Scientist: The target is a bacterial HTH LysR-type domain-containing protein: MLDFRMETFLTVCNDMNFTHAAEHLNLTQPAVSQHIKHLEKTYGTELFIRDKKKLRLTPAGEILRSALETMRNDENTLKNECRRV

The starting antibody Fv, numbered sequentially along each chain, is: VH: DVQLQESGPSLVKPSQTLSLTCSVTGDSISSDRWSWIRKFPGNRLEYMGYVGVSGIRYYNPSLKSRISITRDTSKNQYYLDLNSVTTEDTATYYCANSSFDYWGQGTLVTVSA VL: DIVLTQSPATLSVTPGNSVSLSCRASQSVGTYLHWYQQKSHESPRLLIKYASHSESGIPSRFRGRGRGTRFRLSINSVETEDFGMYFCQQTYYLPYTFGGGTKLEIK

The predicted pose of the binder on its target:
Amino acid sequence: MLDFRMETFLTVCNDMNFTHAAEHLNLTQPAVSQHIKHLEKTYGTELFIRDKKKLRLTPAGEILRSALETMRNDENTLKNECRRV
Amino acid sequence: DVQLQESGPSLVKPSQTLSLTCSVTGDSISSDRWSWIRKFPGNRLEYMGYVGVSGIRYYNPSLKSRISITRDTSKNQYYLDLNSVTTEDTATYYCANSSFDYWGQGTLVTVSA
Amino acid sequence: DIVLTQSPATLSVTPGNSVSLSCRASQSVGTYLHWYQQKSHESPRLLIKYASHSESGIPSRFRGRGRGTRFRLSINSVETEDFGMYFCQQTYYLPYTFGGGTKLEIK
Repeated sequence: MLDFRMETFLTVCNDMNFTHAAEHLNLTQPAVSQHIKHLEKTYGTELFIRDKKKLRLTPAGEILRSALETMRNDENTLKNECRRV
Repeated sequence: DVQLQESGPSLVKPSQTLSLTCSVTGDSISSDRWSWIRKFPGNRLEYMGYVGVSGIRYYNPSLKSRISITRDTSKNQYYLDLNSVTTEDTATYYCANSSFDYWGQGTLVTVSA
Repeated sequence: DIVLTQSPATLSVTPGNSVSLSCRASQSVGTYLHWYQQKSHESPRLLIKYASHSESGIPSRFRGRGRGTRFRLSINSVETEDFGMYFCQQTYYLPYTFGGGTKLEIK
């Protein structure tokens, strides 16, 4: 259901590390960065910032993370409801 | 390094509100998600919910009408309130950061008449 | 909710031998499956995240693998410090859920 760039975003959110996300997704770190930059352009704002050398979500980043998690849960609920019939 | 420490009463009577505090050092609570988890007798773990960046909250639906997770960024603390407790809420309560690599020591709360 | 079923419930082993712990999810969680160790009177300790990625400072004898619904934690040459409870956790669907645990004890 989710765009592959949104899956990249959620993967980065899990431990706040682009390199680890790249390894997990079998992508290069530059590809992960490009996926995130694409999303930032789409939403017109930064989704991550560096704070004391630590990667963190911006408020917009957290809004997106929460919305995507909800969408993933809703897709699962839909799949389960379809299987009941 | 981030450190978390739970505090609050160890004994709560049925029907009362269980209220706990998590004190965080080594990081600002305004820039991450902060979770509550509990472990029941018999080693069952339950994820309770979080308070996140910009105050966004998530509560486990099993607890939604009873649970509140709040924060005070000036004290660098976040809180659990669990209403209308029963003996089934007896558990060790943990606070943890978003990646679950830092946990508090845990605090046992017993609900007993 | 995603149910995580851990087996066996208890695993008795002589130090120096190797063991494998199982975690099965009721539906696919991709690789969003994590392993914790918890000793008596301690907090959970994250060992492995994303099925196979060791946390910093975790001994190499701990190795995770799996994807989808079936996951395993291997402990090669178990040491006396390894005895305790092991939990799997999924973080793909909210609420996050934990397995019921495997107790690793001395034989």

Colleague: All structures and binding effects here are computed predictions, not experimental findings.

Scientist: What does light-chain S52K do? That CDR-L2 serine has no steady contact with the target.

Colleague: It comes out level with the starting design, which remains our template, the best so far. The lysine finds no lasting partner either.

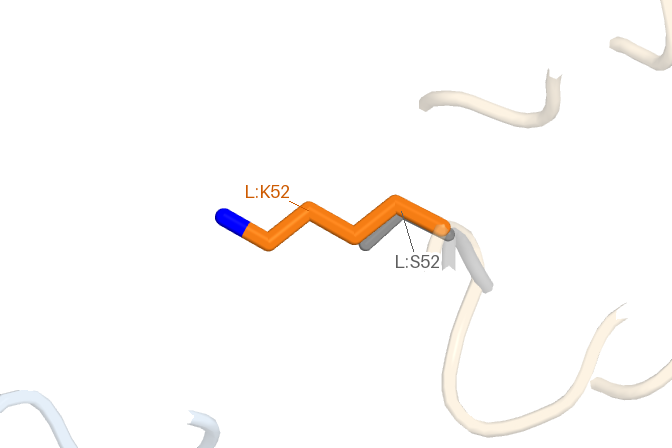
Light-chain S52K has no target residue near enough to draw; close-ups show old side chains in gray, new ones in orange and target residues in blue. Only one of the repeated predictions is pictured each time, with dashes for its possible hydrogen bonds; the description keeps to bonds found in a majority of the models.

Scientist: And heavy-chain I56V? In CDR-H2, I56 rests against the target's E62 and I63.

Colleague: The prediction hardly moves, so I56 stays. The shorter valine keeps E62 and loses I63, suggesting that this contact matters little.

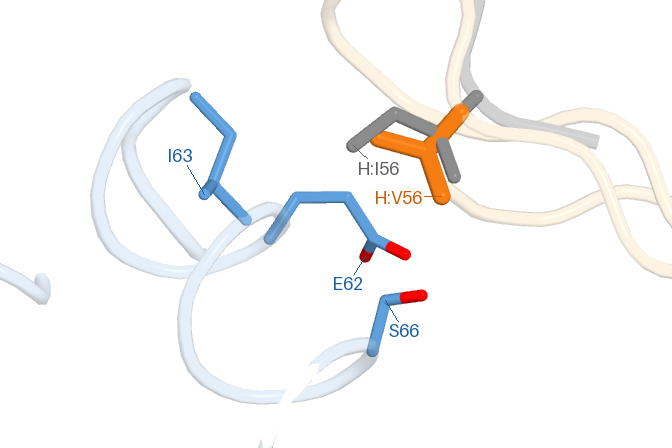
Heavy-chain I56V is shown with target E62, I63 and S66.

Scientist: Take heavy-chain S31G/V53T/I56R with light-chain Y93S. S31 hydrogen-bonds to target R56, V53 lies against P59 and E62, I56 against E62 and I63, and Y93 against R72, N73 and N76.

Colleague: That variant comes out far behind in the prediction. G31 and T53 only graze the target, while the new arginine lies against E62 and S66. S93 hydrogen-bonds to N73, but the ring's packing is gone, as is light-chain Q27's bond to N76. Lost packing may be the cause, though this variant cannot single out a swap.

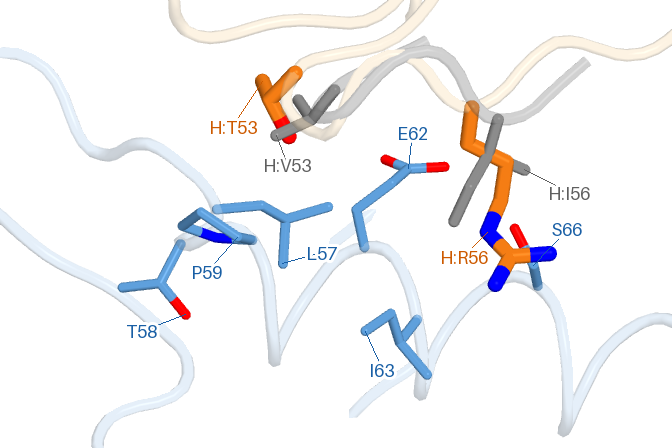
Heavy-chain I56R and V53T are shown with target L57, T58, P59, E62, I63 and S66.

Scientist: What about light-chain Y93S alone, changing the CDR-L3 residue that covers target R72, N73 and N76?

Colleague: By itself it falls far behind the template. Serine just brushes N73. The broad ring probably supplies a surface for those helix side chains to lie on, which a small hydroxyl group cannot replace.

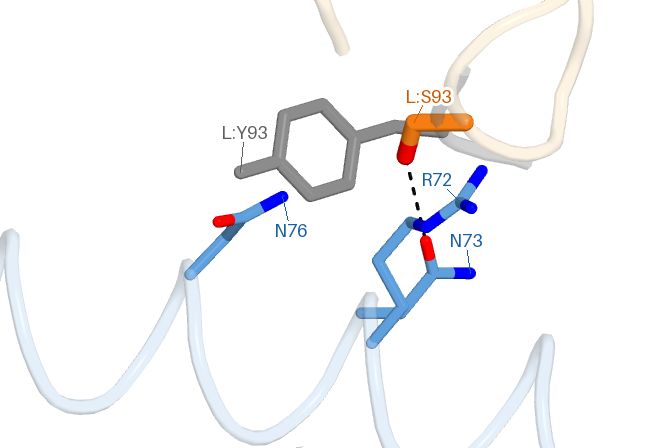
Light-chain Y93S is shown with target R72, N73 and N76.

Scientist: Consider light-chain K49I/Y92G. Framework K49 forms a salt bridge with target D15, and Y92 lies against R72 while bonding to it through the backbone.

Colleague: The prediction puts this pair behind. I49 touches D15 without the charge pairing, and G92 keeps only the backbone bond. Light-chain Y50 and H53 gain contacts with T11 and H24, respectively, while heavy-chain R33 loses its packing against E62. Either swap could be responsible.

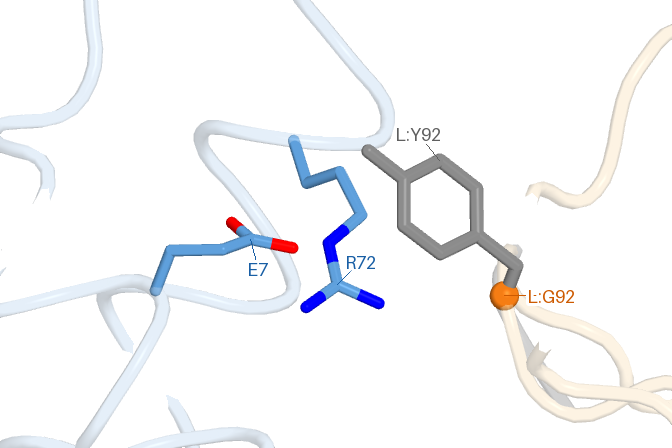
Light-chain Y92G is shown with target E7 and R72.

Scientist: How does heavy-chain R33K with light-chain T31S fare? R33 forms salt bridges with target E62 and E69, close to the like-charged R65, and T31 hydrogen-bonds to H24.

Colleague: It comes out behind. K33 keeps E69 and still sits by R65, but loses E62. S31 scarcely reaches H24, and heavy-chain Y50 gains a bond to E69. Arginine's wider charged group may span the glutamates better, though the swaps are not separated here.

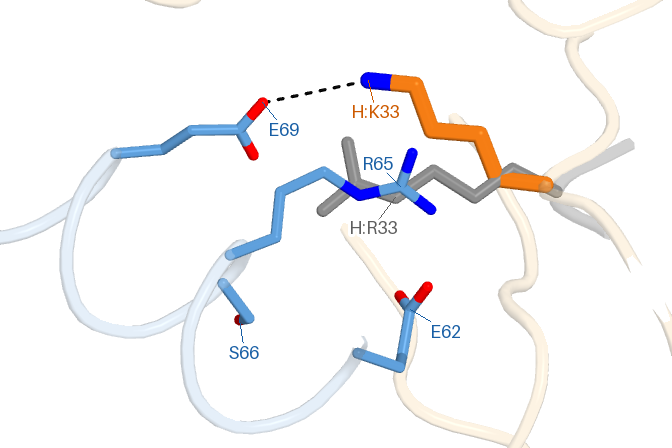
Heavy-chain R33K is shown with target E62, R65, S66 and E69.

Scientist: Suppose light-chain Y92D puts an acid where the tyrosine lies against target R72.

Colleague: That lands behind in the prediction. Aspartate keeps the backbone bond and forms a salt bridge with R72, but gives up the packing. An exposed ion pair competes with water, so it may be worth less than a ring against arginine. That also fits the glycine variant.

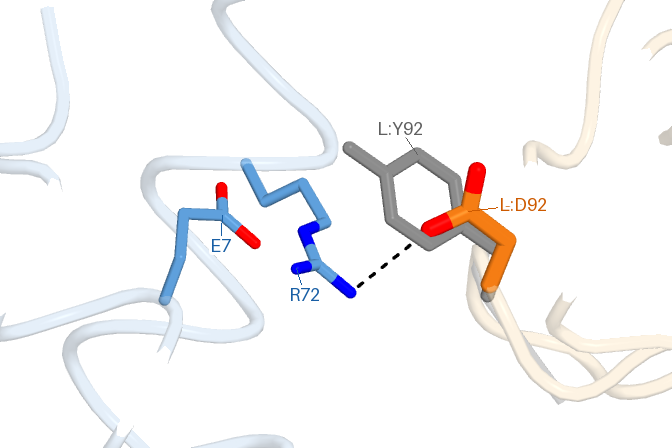
Light-chain Y92D is shown with target E7 and R72.

Scientist: What of heavy-chain R33S/V53L? R33 pairs with target E62 and E69, and V53 touches P59 and E62.

Colleague: The template stays ahead of this variant. L53 keeps the valine's contacts, and E62 gains hydrogen bonds from heavy-chain S33, S54 and the L53 backbone. Those neutral bonds plausibly fail to replace the arginine's salt bridges, although the leucine could contribute to the drop.

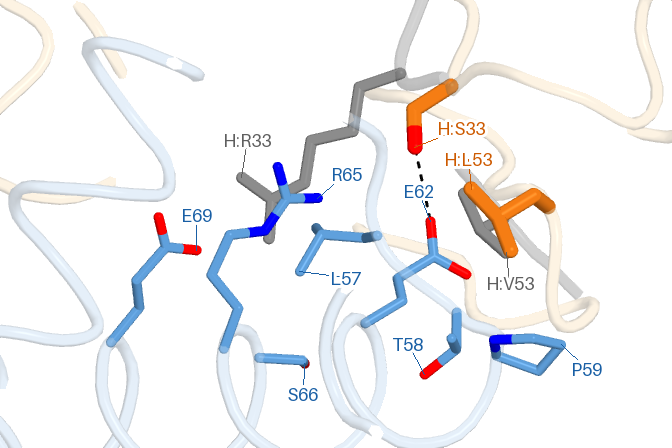
Heavy-chain V53L and R33S are shown with target L57, T58, P59, E62, R65, S66 and E69.

Scientist: Now heavy-chain D27G with light-chain Y93S. D27 in CDR-H1 forms salt bridges with target K54 and R56, and Y93 covers R72, N73 and N76.

Colleague: Together they come out far behind. G27 has no lasting contact, and S93 bonds only to N73. Heavy-chain S31 loses its bond to R56, and light-chain Q27 its bond to N76. Y93S alone causes a large drop, so the value of D27 remains uncertain.

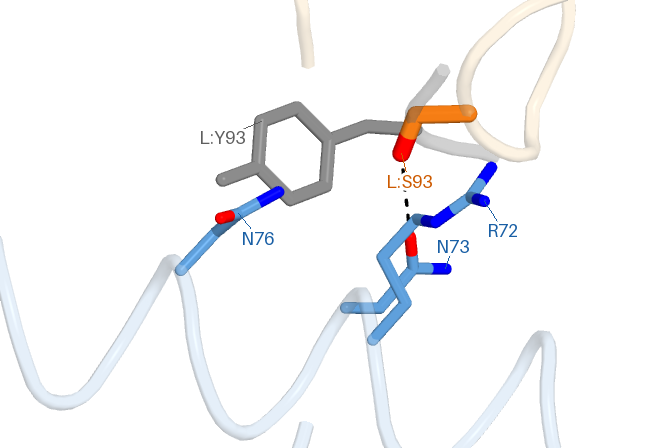
Light-chain Y93S is shown with target R72, N73 and N76.

Scientist: And light-chain T31S alone? That CDR-L1 threonine touches and hydrogen-bonds to target H24.

Colleague: The prediction is about even, and T31 stays. Serine makes only a glancing contact with H24, so the bond seems dispensable. This points to heavy-chain R33K as the likelier cost in the earlier pairing.

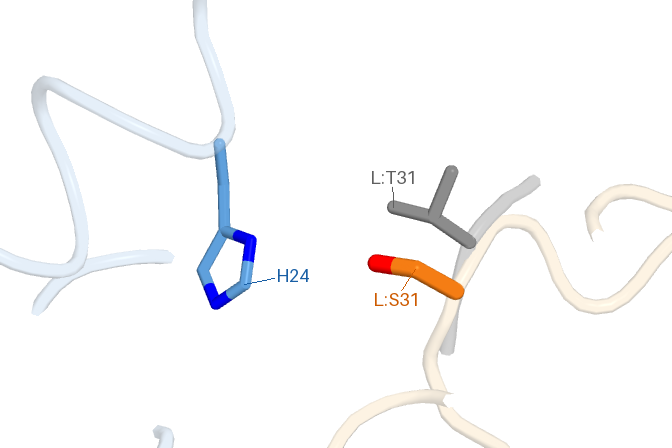
Light-chain T31S is shown with target H24.

Scientist: Next is heavy-chain I29V/D32G/V53I with light-chain Y32W. I29 and D32 have no steady contacts, V53 touches target P59 and E62, and Y32 bonds to T11 and rests against N14.

Colleague: This one comes out ahead in the prediction and becomes the template. W32 lies against L10 and T11, I53 touches E62, and V29 and G32 still make no steady contact. Light-chain Y50 shifts from D15 toward T11 and bonds to N14, light-chain H53 meets H24, and heavy-chain I56 loses I63. A larger ring reaching a hydrophobic leucine could explain the gain, but no swap is isolated.

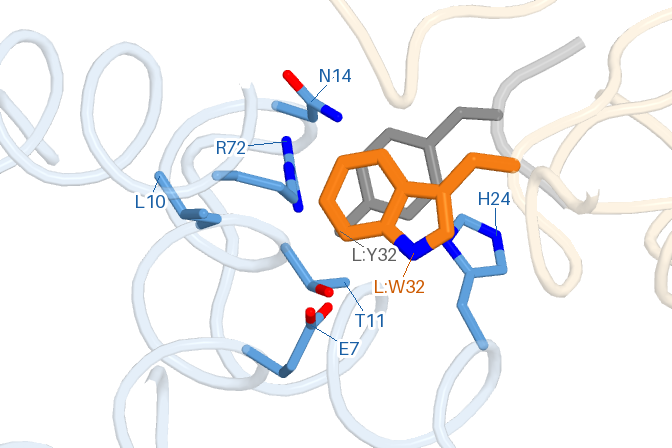
Light-chain Y32W is shown with target E7, L10, T11, N14, H24 and R72.

Scientist: On that template, what does heavy-chain G26Q with light-chain H53S do? G26 grazes target K54, while H53 rests on H24 and bonds to the backbone of E23.

Colleague: It comes out level, so neither swap is kept. Q26 finds no steady partner, S53 hydrogen-bonds to H24, and heavy-chain D27 loses its salt bridge to R56. These contacts appear to have some latitude.

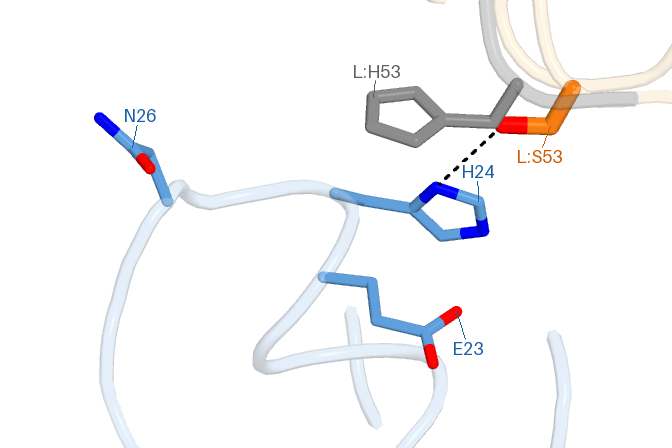
Light-chain H53S is shown with target E23, H24 and N26.

Scientist: How about light-chain L94Q? The leucine lies against target E69, and its backbone bonds to N73.

Colleague: Neither ahead nor behind, so L94 remains. Glutamine loses the E69 packing but keeps the backbone bond, which may be what matters here.

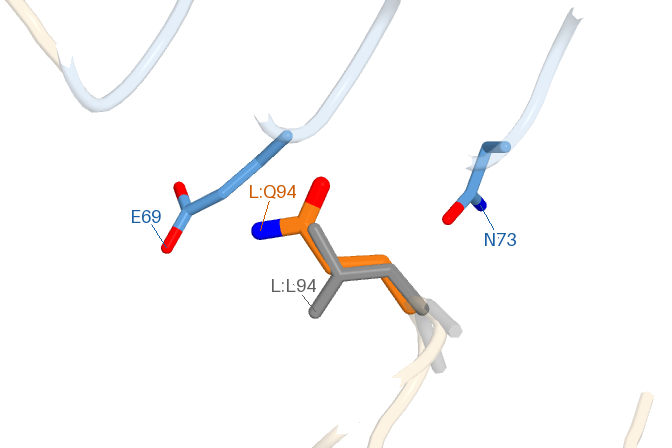
Light-chain L94Q is shown with target E69 and N73.

Scientist: Take heavy-chain S31Y/S54A. S31 touches and bonds to target R56, and S54 only brushes P59.

Colleague: The prediction places this pair ahead, and both swaps join the template. Y31 lies against R56 and reaches D51 with a hydrogen bond. A54 nestles against P59 and I63, while light-chain Y50 loses its T11 packing. A ring suits arginine and a methyl suits a nonpolar patch, so either or both may help.

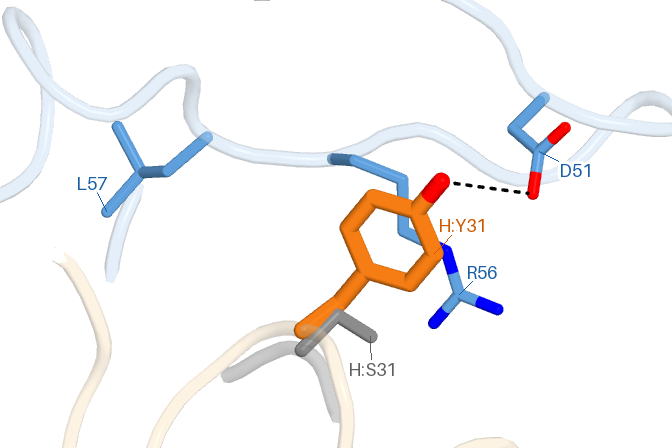
Heavy-chain S31Y is shown with target D51, R56 and L57.

Scientist: And heavy-chain S98N, in CDR-H3? The serine makes only faint contact with target C13 and R65.

Colleague: It comes out ahead and is carried forward. N98 hydrogen-bonds to R65 and to the backbone of C13 and N14, and neighboring S99 also bonds to the N14 backbone. The longer amide, both donor and acceptor, probably reaches polar groups that serine leaves unused.

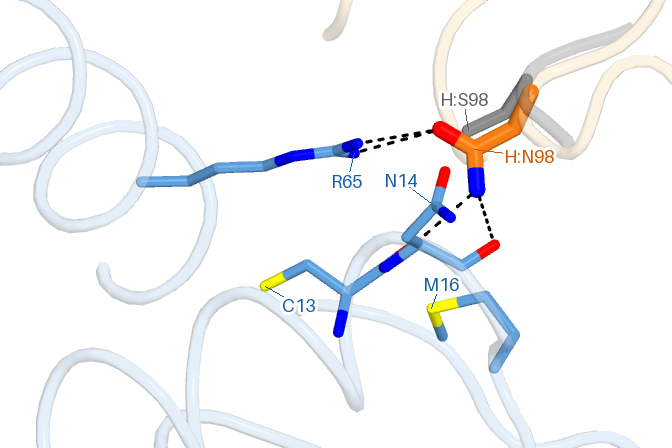
Heavy-chain S98N is shown with target C13, N14, M16 and R65.

Scientist: What happens with light-chain K49L/Y50Q? K49 pairs with target D15 and touches H24, while Y50 lies against T11 and H24 and bonds to N14.

Colleague: The variant draws level in the prediction, leaving the template unchanged. Both new residues touch only H24, and heavy-chain Y31 loses its packing against D51. The contacts do not explain why so much loss costs so little.

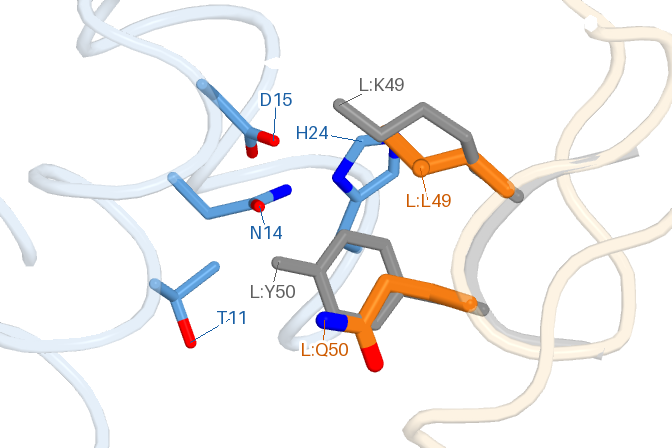
Light-chain Y50Q and K49L are shown with target T11, N14, D15 and H24.

Scientist: Which design is best overall?

Colleague: The one carrying heavy-chain I29V/S31Y/D32G/V53I/S54A/S98N and light-chain Y32W. It comes out far ahead of the start in the prediction, with a confidently modelled interface.

Its sequence is: VH: DVQLQESGPSLVKPSQTLSLTCSVTGDSVSYGRWSWIRKFPGNRLEYMGYVGIAGIRYYNPSLKSRISITRDTSKNQYYLDLNSVTTEDTATYYCANNSFDYWGQGTLVTVSA VL: DIVLTQSPATLSVTPGNSVSLSCRASQSVGTWLHWYQQKSHESPRLLIKYASHSESGIPSRFRGRGRGTRFRLSINSVETEDFGMYFCQQTYYLPYTFGGGTKLEIK

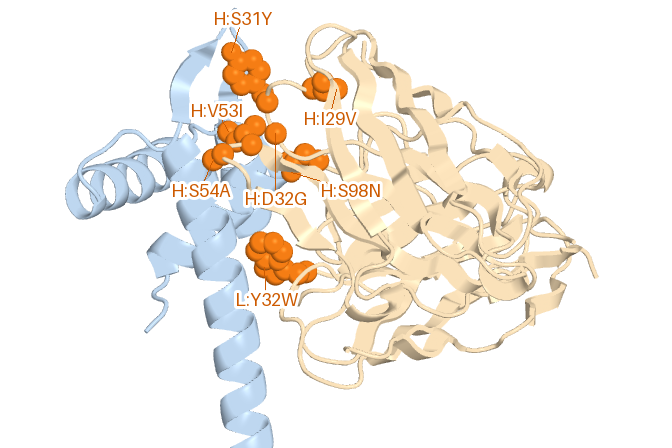
The final complex shows the target in pale blue, the binder in pale orange and side chains that differ from the start as orange spheres.

Scientist: So what does this target want from a binder?

Colleague: The predictions favor aromatic rings at light-chain 93 and 92, against target R72, N73 and N76, and an amide at heavy-chain 98 to bond with R65 and the C13 and N14 backbone. Arginine at heavy-chain 33, between E62 and E69, also looks preferred. With less certainty, because they arrive alongside other swaps, they favor light-chain W32 against L10 and T11, heavy-chain Y31 by D51 and R56, and heavy-chain A54 against P59 and I63.

The contacts with H24 and D15 seem more forgiving. The predictions argue against shrinking light-chain Y93, trading Y92's ring for an acid, or replacing heavy-chain R33 with lysine or serine. A new hydrogen bond or salt bridge does not reliably make up for lost packing.